Walking a nanobody across the surface of a nucleotidyltransferase family protein

The target is a nucleotidyltransferase family protein from Actinomycetota, and the sequence used here may be a single domain of it. The binder is a nanobody, the single-domain antibody fragment known as a VHH. The structures are computed, and each verdict on binding is too: it reflects how a structure prediction model rated the interface, and nothing was measured. Residues are numbered sequentially along each chain, not by an antibody numbering scheme.

Target sequence: MSDCRAVRLAALLRAGGARFEVVGGTARHLAGDPRVPRDLDVAVRPDDVEALAVALGGVGAVLDPARARRLRVLRVDTAYGPLDVFVGAA

Starting nanobody sequence: EVQLVESGGGQVETGGSLRLSCQASGSTSRISITAWFRQRPGKEREFVATIRKSDGRTTYGSSVKGRFTISRDNAKSTVYLQMNSLKPEDTAVYYCYALLGGSNSWGQGTQVTVSS

The predicted pose of the binder on its target:
């Protein structure tokens, strides 16, 4: 397992059934950037927000799907570090 | 506040079937999603299935798709997990989970043991 919390969080969320694209610093790190990101940034489709909310429940965090769709950008704190969620247009 | 109670766990032979129930009480109209998770011995808790209250849309973990079916009976505030073609690797504590807007609730879990 990678020492990077953001990479670990992404793996846990995918195992929890979430569908998303990793973006931002974590995506650059996975592509070879040696800077270790502190946050996980994900892009998620509106129809996939509920699955992300369930996966976050599995790691002890809460995401309100209605609020996420309304705000389009929000931060969720988890035991594996912060998650920045970007919700796309429907 | 929502409380969740799982039932239906037990011991079954490989190839067998079990049906788990998750009965919700309290503010059940606020539930937007009900889900099943499981924790296998020595493993982290993992996703099994979801059902969305608004339209009944379901999703499944890859290890159970085609063998497990999540369903609901809204009149009884109950969600079920039908588990068919059970394998020893399905041995786990199964947990019910409900999402309620900005909060959630977990059941205490029910043990499923699949013997060789």
């Amino acid at each position: 397992m990678s020492d990077c919390r953001a990479v670990r969080l992404a793996a846990l969320l995918r195992a929890g059934g979430a569908r998303f694209e990793v973006v931002g610093g974590t995506a650059r790190h996975l592509a070879g950037d040696p800077r270790v990101p502190r946050d996980l940034d994900v892009a998620v489709r509106p129809d996939d927000v509920e699955a992300l909310a369930v996966a976050l429940g599995g790691v002890g965090a809460v995401l309100d799907p209605a609020r996420a769709r309304r705000l389009r950008v929000l931060r969720v704190d988890t035991a594996y570090g912060p998650l920045d969620v970007f919700v796309g247009a429907a | 506040e929502v409380q969740l109670v799982e039932s239906g766990g037990g011991q079954v032979e490989t190839g067998g079937s079990l049906r788990l129930s998750c009965q919700a009480s309290g503010s059940t109209s606020r539930i937007s999603i009900t889900a099943w998770f499981r924790q296998r011995p020595g493993k982290e808790r993992e996703f099994v299935a979801t059902i969305r209250k608004s339209d009944g849309r379901t999703t499944y973990g890859s290890s159970v798709k085609g063998r497990f079916t999540i369903s609901r009976d809204n009149a009884k505030s109950t969600v079920y997990l039908q588990m068919n073609s059970l394998k020893p690797e399905d041995t786990a504590v199964y947990y019910c989970y409900a999402l309620l807007g900005g909060s959630n609730s977990w059941g205490q879990g029910t043990q499923v043991t699949v013997s060789s």

In its modelled pose, the starting nanobody covered a mostly nonpolar patch of the target with charged residues at its edge. Target Val54 lay near the middle, touched by Ile33 from CDR1, Thr50 from CDR2, and two framework residues, Phe37 and Phe47. Phe37 also reached target Gly58, where framework Trp106 rested, and Phe47 covered target Gly16 and Gly17. From CDR3, Tyr97 lay against target Gly57 and Leu99 against target Pro65. The charged part belonged to binder Arg52 in CDR2, which formed a salt bridge with target Glu50 while sitting close to target Arg69, a residue of the same charge. This design was the first reference. Each mutation below was made in whichever design was the reference at the time.

The first step was Thr50Pro, in CDR2. Thr50 packed against target Val54 at the centre of the patch. By the score, the variant was far inferior to the reference, which stayed in place. The model gave no trustworthy placement for the proline variant, so there were no new contacts to read. A likely reason is that proline's rigid ring restricts the backbone, which may have disturbed the loop that presents this position.

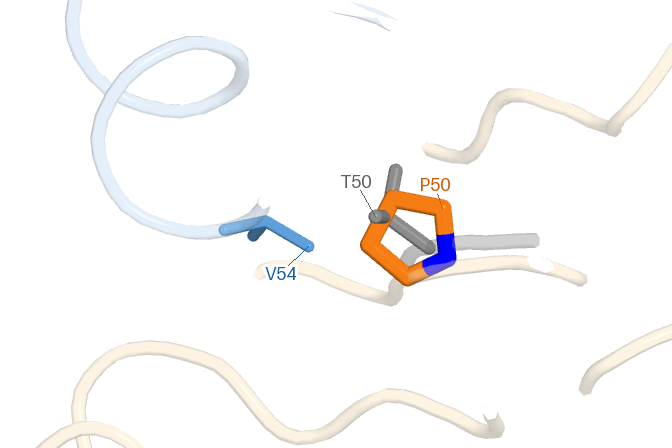
Close-up of Thr50Pro, with the old side chain in gray, the new one in orange and the target's Val54 in blue. Each close-up shows one of several predicted models, with close polar atoms joined by dashes; the discussion ignores those that don't recur across predictions.

The next step, Gly101Pro, moved to CDR3. Gly101 made only light contact with target Val62, Leu63, Asp64 and Pro65. The modelled interface deteriorated, and the reference was kept. Again the prediction offered no dependable pose. Glycine is the most flexible residue and proline the most rigid, so a loss of loop freedom is a plausible cause.

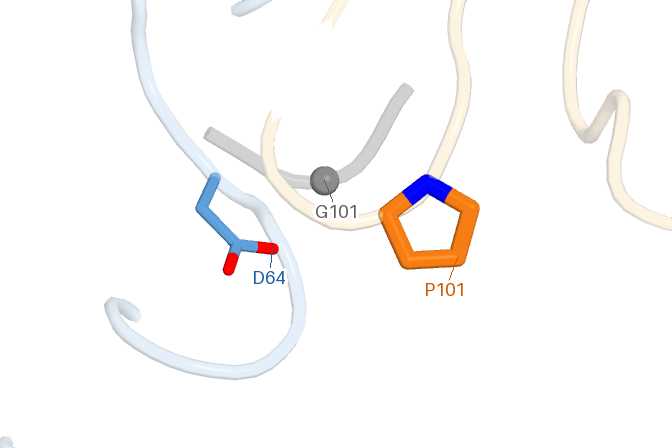
Close-up of Gly101Pro near target residue Asp64.

Tyr97Phe, also in CDR3, removed a single hydroxyl group. Tyr97 had been lying against target Gly57. Predicted affinity rose, and the phenylalanine variant became the new reference. Phe97 now packed on target Val54 as well as Gly57, and elsewhere the side chain of binder Asn104 gained a hydrogen bond to the backbone of target Ala61. The inference is that a fully nonpolar ring suits these nonpolar neighbours better than one carrying a polar group.

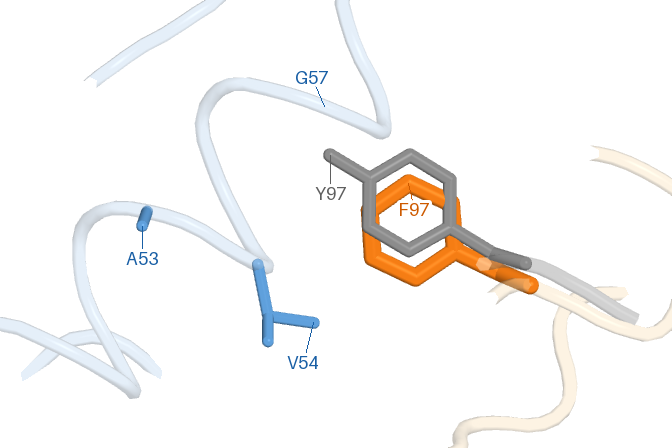
Close-up of Tyr97Phe with target residues Ala53, Val54 and Gly57.

Ala35Ile then enlarged a small CDR1 side chain that lightly touched target Val54. The variant was far inferior by the score, so the reference did not change. No reliable pose came out of the model, which leaves the contacts silent on the cause. Isoleucine is much bulkier than alanine, and there may simply have been too little room for it.

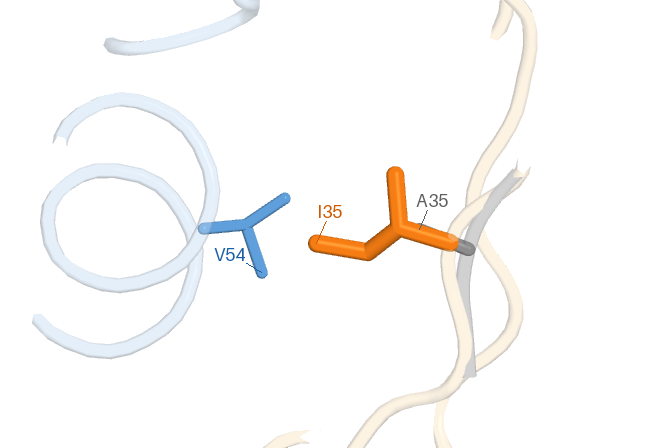
Ala35Ile laid onto the earlier design's pose, near target residue Val54.

Gly101Thr returned to the CDR3 glycine, which in this reference lightly touched target Leu63, Asp64 and Pro65. The modelled interface deteriorated, and the mutation was not carried forward. Thr101 kept only a slight contact with Asp64. Some distance away, binder Glu44 gained a salt bridge with target Arg8 and packed on target Leu12, but these additions did not make up the difference. The added bulk of threonine probably fitted poorly where glycine had been.

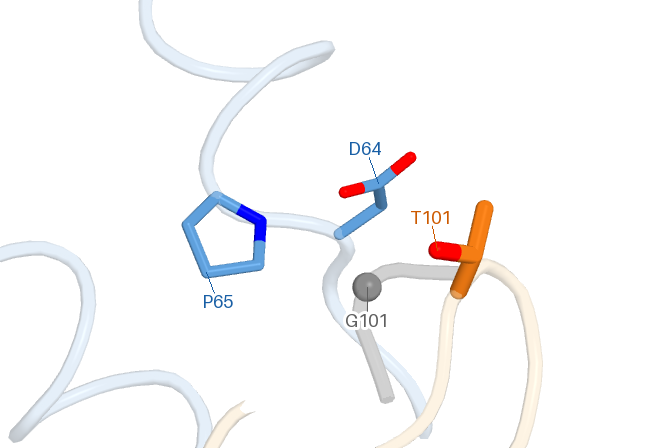
Close-up of Gly101Thr with target residues Asp64 and Pro65.

Ala35Val tried a more modest enlargement of the CDR1 alanine, whose contact with target Val54 was still light. Predicted affinity fell, and the reference stood. This happened even though Val35 packed more fully on Val54, and even though binder Glu44 again gained its salt bridge with target Arg8 and its packing on target Leu12. More contact at one point is therefore not always a gain. The extra size may have cost something in the surrounding fit.

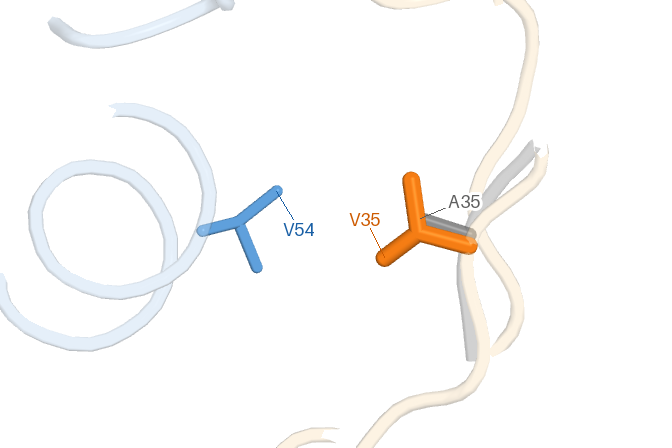
Close-up of Ala35Val near target residue Val54.

Phe97Met replaced the CDR3 ring, which packed on target Val54 and Gly57, with a flexible nonpolar chain. The score hardly moved, and the reference kept its phenylalanine. Met97 held on to Val54 but lost its packing on Gly57, while binder Glu44 gained a salt bridge with target Arg8. Since both side chains are nonpolar, this position seems to ask for a greasy surface more than for an aromatic ring.

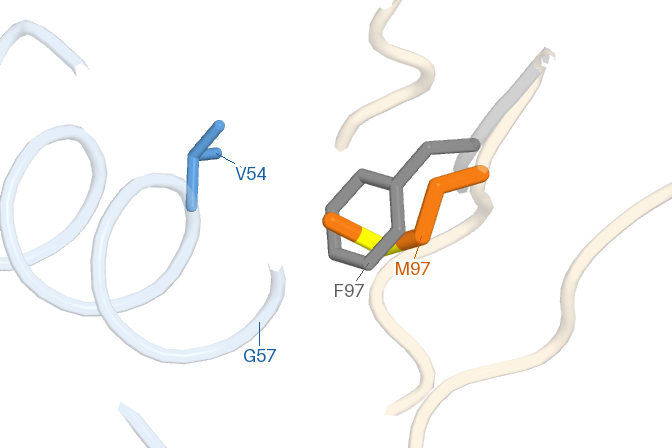
Close-up of Phe97Met with target residues Val54 and Gly57.

Gly102Ser added a small polar side chain in CDR3, where Gly102 grazed target Val62 and Asp64. The prediction was essentially level with the reference, which was retained. Ser102 grazed the same two residues. With contacts so light and so little altered, a flat result is unsurprising.

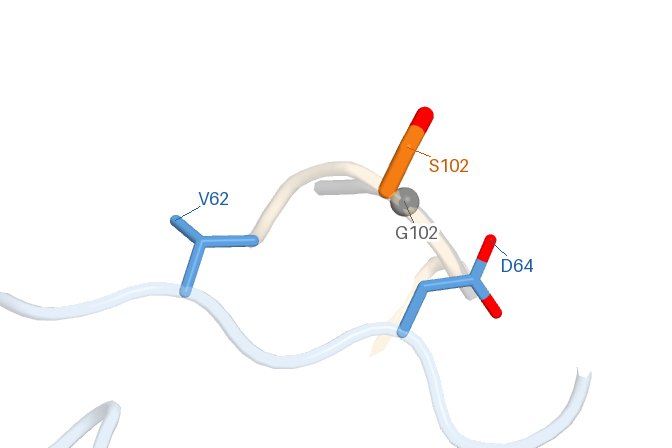
Close-up of Gly102Ser with target residues Val62 and Asp64.

Ile33Val trimmed one carbon from a CDR1 side chain that packed on target Glu50 and Val54. The modelled interface improved greatly, and this variant became the new reference. Val33 still packed on both residues. Binder Arg52, meanwhile, gained a salt bridge with target Asp47, a side-chain hydrogen bond to that residue's backbone, and packing on target Glu50. It may be that the smaller side chain let the surfaces settle into a closer fit, with Arg52 better placed as a result.

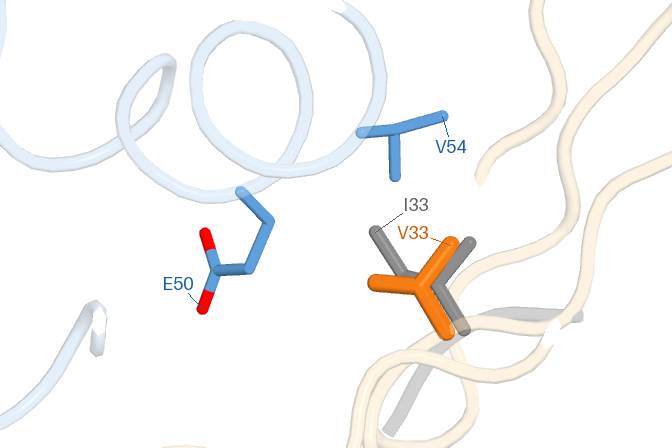
Close-up of Ile33Val with target residues Glu50 and Val54.

Ala35Pro put a rigid residue at the CDR1 alanine, which still touched target Val54 only lightly. By the score it was far inferior, and the reference was unchanged. The model could not place this variant with any assurance. Proline is both larger than alanine and more restrictive of the backbone, and either property could be to blame.

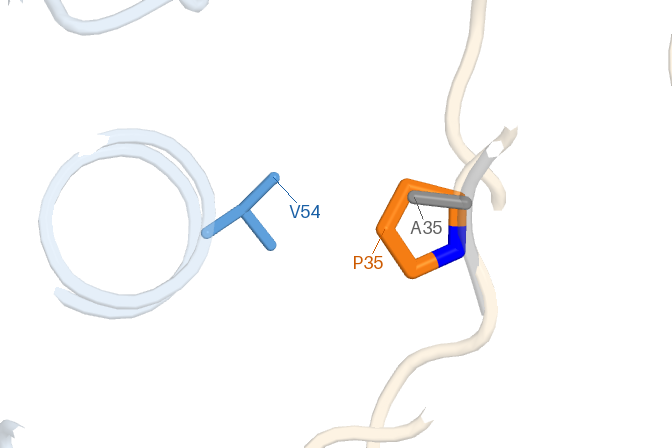
Close-up of Ala35Pro near target residue Val54.

Leu99Val shortened a CDR3 side chain that, in this reference, packed on target Glu50, Ala53 and Pro65. Predicted affinity rose, and the valine variant became the new reference. Val99 kept Ala53 and Pro65 but gave up Glu50. Around it, binder Ala35 now packed properly on target Val54, while framework Trp106 lost its packing on target Gly58. A smaller nonpolar side chain may have allowed a tighter approach, although the contacts moved in both directions and do not settle the matter.

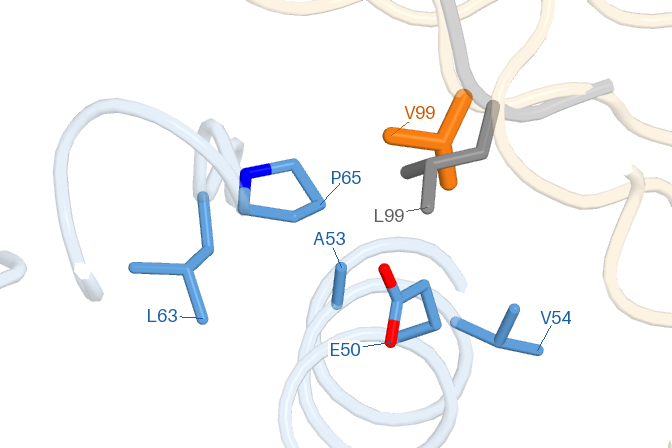
Close-up of Leu99Val with target residues Glu50, Ala53, Val54, Leu63 and Pro65.

Ser103Glu introduced a negative charge in CDR3, at a serine that brushed target Val62. The score was much the same, and the reference remained. Glu103 also just brushed Val62, and elsewhere binder Arg57 came close to target Arg45, which carries the same charge. The new acid found no oppositely charged partner on the target, which may be why it brought no benefit.

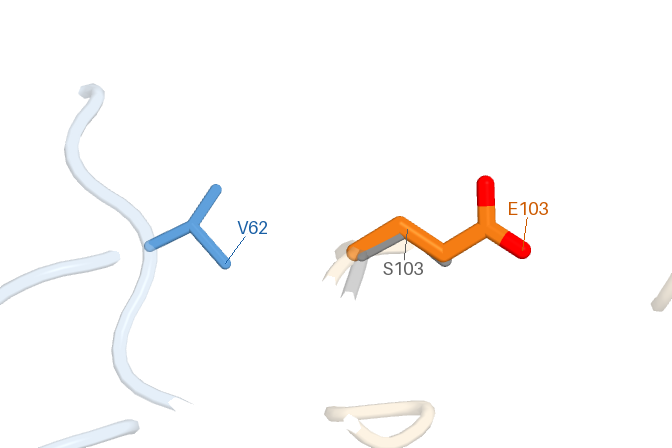
Close-up of Ser103Glu near target residue Val62.

Val33Asn swapped the CDR1 valine, packed on target Glu50 and Val54, for a polar side chain of similar size. The modelled interface deteriorated severely, and the reference was kept. The nanobody took up a different pose, in which the Asn33 side chain made a hydrogen bond to the backbone of target Gly16 and still packed on Val54, but no longer on Glu50. One new hydrogen bond evidently did not compensate, probably because a polar group is poorly suited to a spot that favours nonpolar packing.

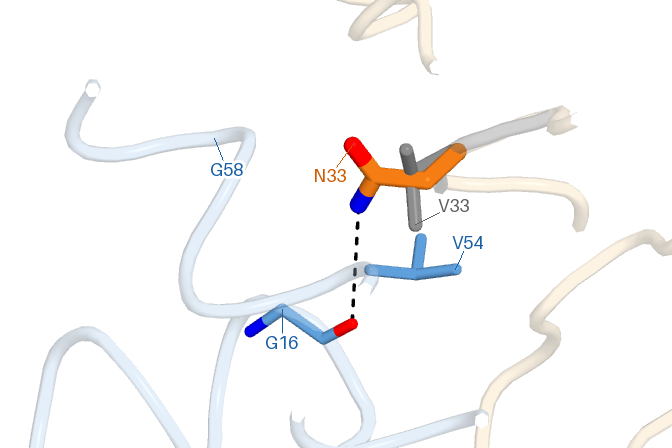
Val33Asn with the old binder laid onto the new pose, showing target residues Gly16, Val54 and Gly58.

Arg52Lys kept the positive charge in CDR2 but changed the group that carries it. Arg52 made salt bridges with target Asp47 and Glu50, a side-chain hydrogen bond to the backbone of Asp47, and packing on Glu50, all while close to target Arg69. The prediction showed no real change, so arginine stayed in the reference. Lys52 kept everything except the salt bridge with Asp47, and it too sat near Arg69. The retained positive charge beside Glu50 probably accounts for the similar result.

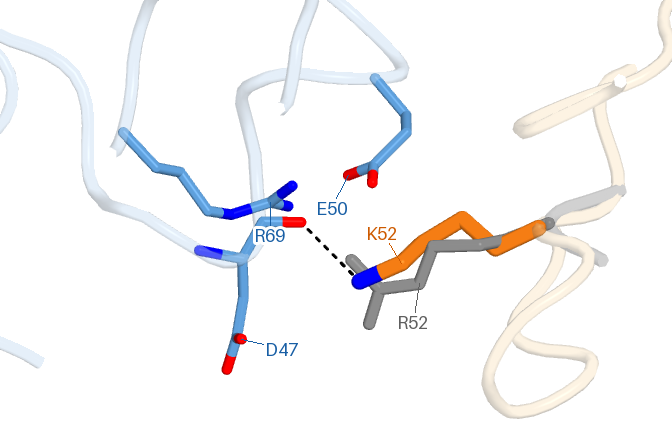
Close-up of Arg52Lys with target residues Asp47, Glu50 and Arg69.

Ser32Arg placed a long, positively charged side chain in CDR1, where Ser32 had lightly touched target Glu50 and Pro65. The variant was neither clearly superior nor clearly inferior, and the reference held. Arg32 packed on Pro65 but formed no salt bridge with Glu50. Without a charge pairing, the longer side chain seems to have added little.

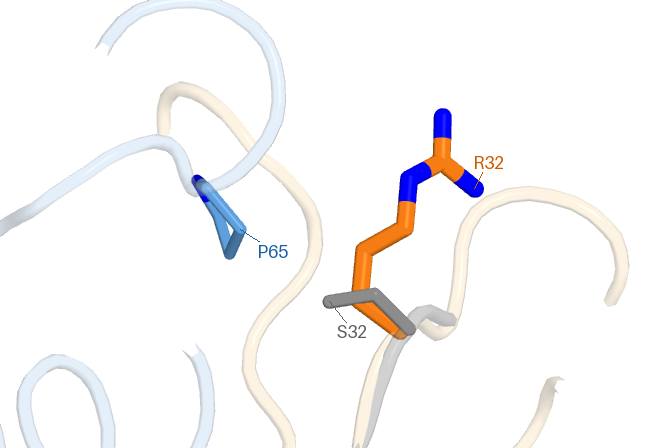
Close-up of Ser32Arg near target residue Pro65.

Phe97Glu put a negative charge in place of the CDR3 phenylalanine that packed on target Val54 and Gly57. Predicted affinity fell sharply, and the reference was untouched. No credible pose emerged. A charged side chain has little to pair with beside valine and glycine, and losing the nonpolar contact there is the probable cost.

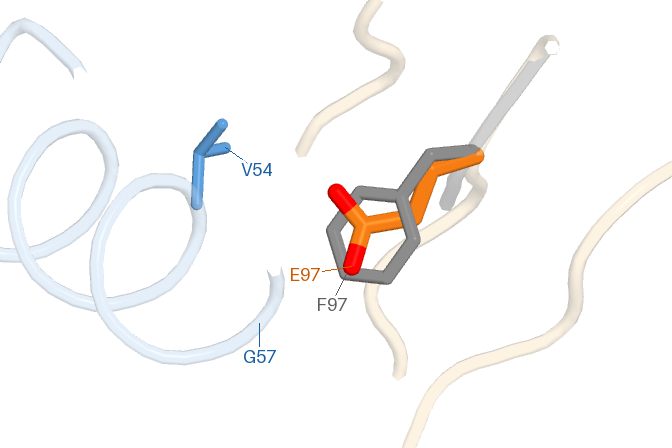
Phe97Glu laid onto the earlier design's pose, with target residues Val54 and Gly57.

Gly101Ala made the smallest possible enlargement at the CDR3 glycine, which now lightly touched target Val62, Leu63 and Asp64. The score stayed about level, and the reference kept its glycine. Ala101 touched only Asp64, while the backbone of binder Gly102 gained a hydrogen bond to that same residue. A single methyl group appears to be small enough for the loop to accommodate.

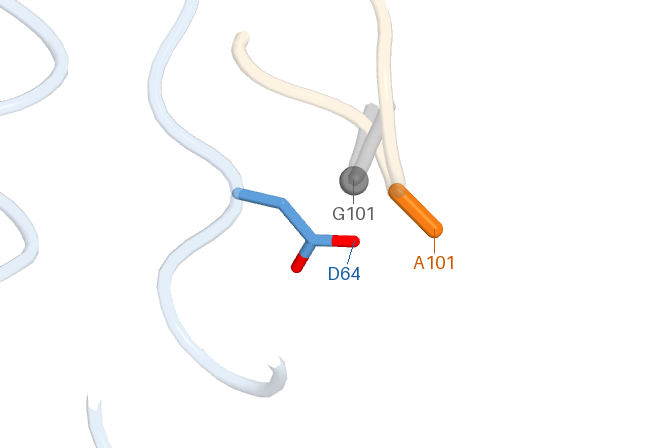
Close-up of Gly101Ala near target residue Asp64.

Val33Tyr set a large aromatic side chain at the CDR1 valine, which packed on target Glu50 and Val54. The result was far inferior by the score, and the reference stayed as it was. The model again found no placement it could stand behind. Tyrosine is much larger than valine and carries a polar hydroxyl, so it was probably a poor match for a compact nonpolar site.

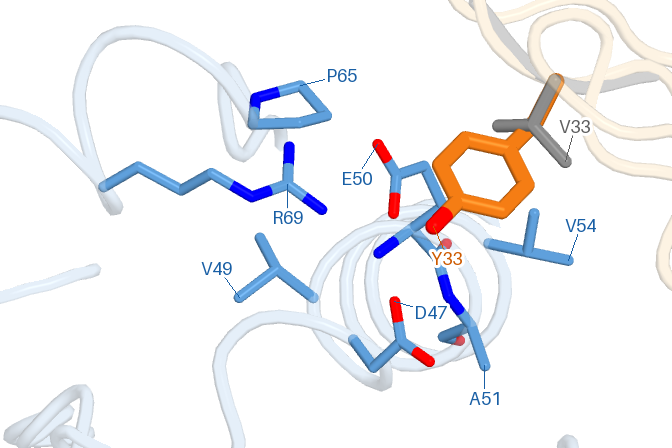
Val33Tyr laid onto the earlier design's pose, with target residues Asp47, Val49, Glu50, Ala51, Val54, Pro65 and Arg69.

The best design overall was therefore the starting nanobody carrying Tyr97Phe + Ile33Val + Leu99Val. Its modelled interface was far superior to that of the starting design, and the model was confident in it. Besides the contacts already described, binder Arg57 formed a salt bridge with target Asp47.

Final nanobody sequence: EVQLVESGGGQVETGGSLRLSCQASGSTSRISVTAWFRQRPGKEREFVATIRKSDGRTTYGSSVKGRFTISRDNAKSTVYLQMNSLKPEDTAVYYCFAVLGGSNSWGQGTQVTVSS

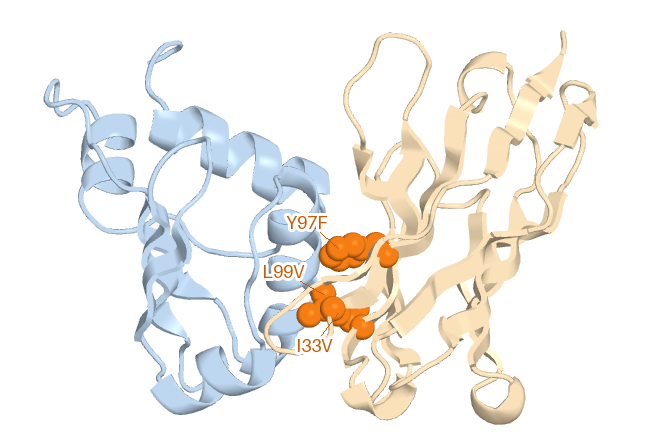
The whole final complex, with the target in pale blue, the binder in pale orange and the side chains that differ from the start as orange spheres.

Taken together, the predictions favor a binder that covers target Val54 and its neighbours with compact, nonpolar side chains and holds the acidic edge with a positive charge. Position 33 was the most sensitive to small changes: valine was much better than isoleucine, while asparagine and tyrosine were both much worse than valine. It wants a small, branched, nonpolar side chain. Position 35 wants to stay alanine, since valine, isoleucine and proline all lowered the score. Position 97 needs a nonpolar side chain, with phenylalanine and methionine about equal, tyrosine weaker than phenylalanine, and glutamate strongly disfavoured. At position 99, valine was preferred to leucine, the only comparison made there.

At position 52, arginine and lysine did about equally well, which points to a positive charge facing target Glu50 and Asp47, though no uncharged residue was tried. Position 50 is best left as threonine rather than proline. At position 101, glycine and alanine scored alike, while threonine and proline did worse. Alanine was tested in a later reference than the other two, so that comparison is less direct. Positions 32, 102 and 103 lay at lightly touched places, and the single change tried at each made little difference.

Phe37, Phe47, Arg57 and Asn104 also contributed contacts in the final model, but none was varied, so their importance remains untested. What the predictions advise against is proline in the contacting loops, added bulk at the tight positions 33 and 35, and polar or charged side chains aimed at Val54. They also caution against counting contacts as a guide: several variants gained a salt bridge or closer packing and were still no better than the reference.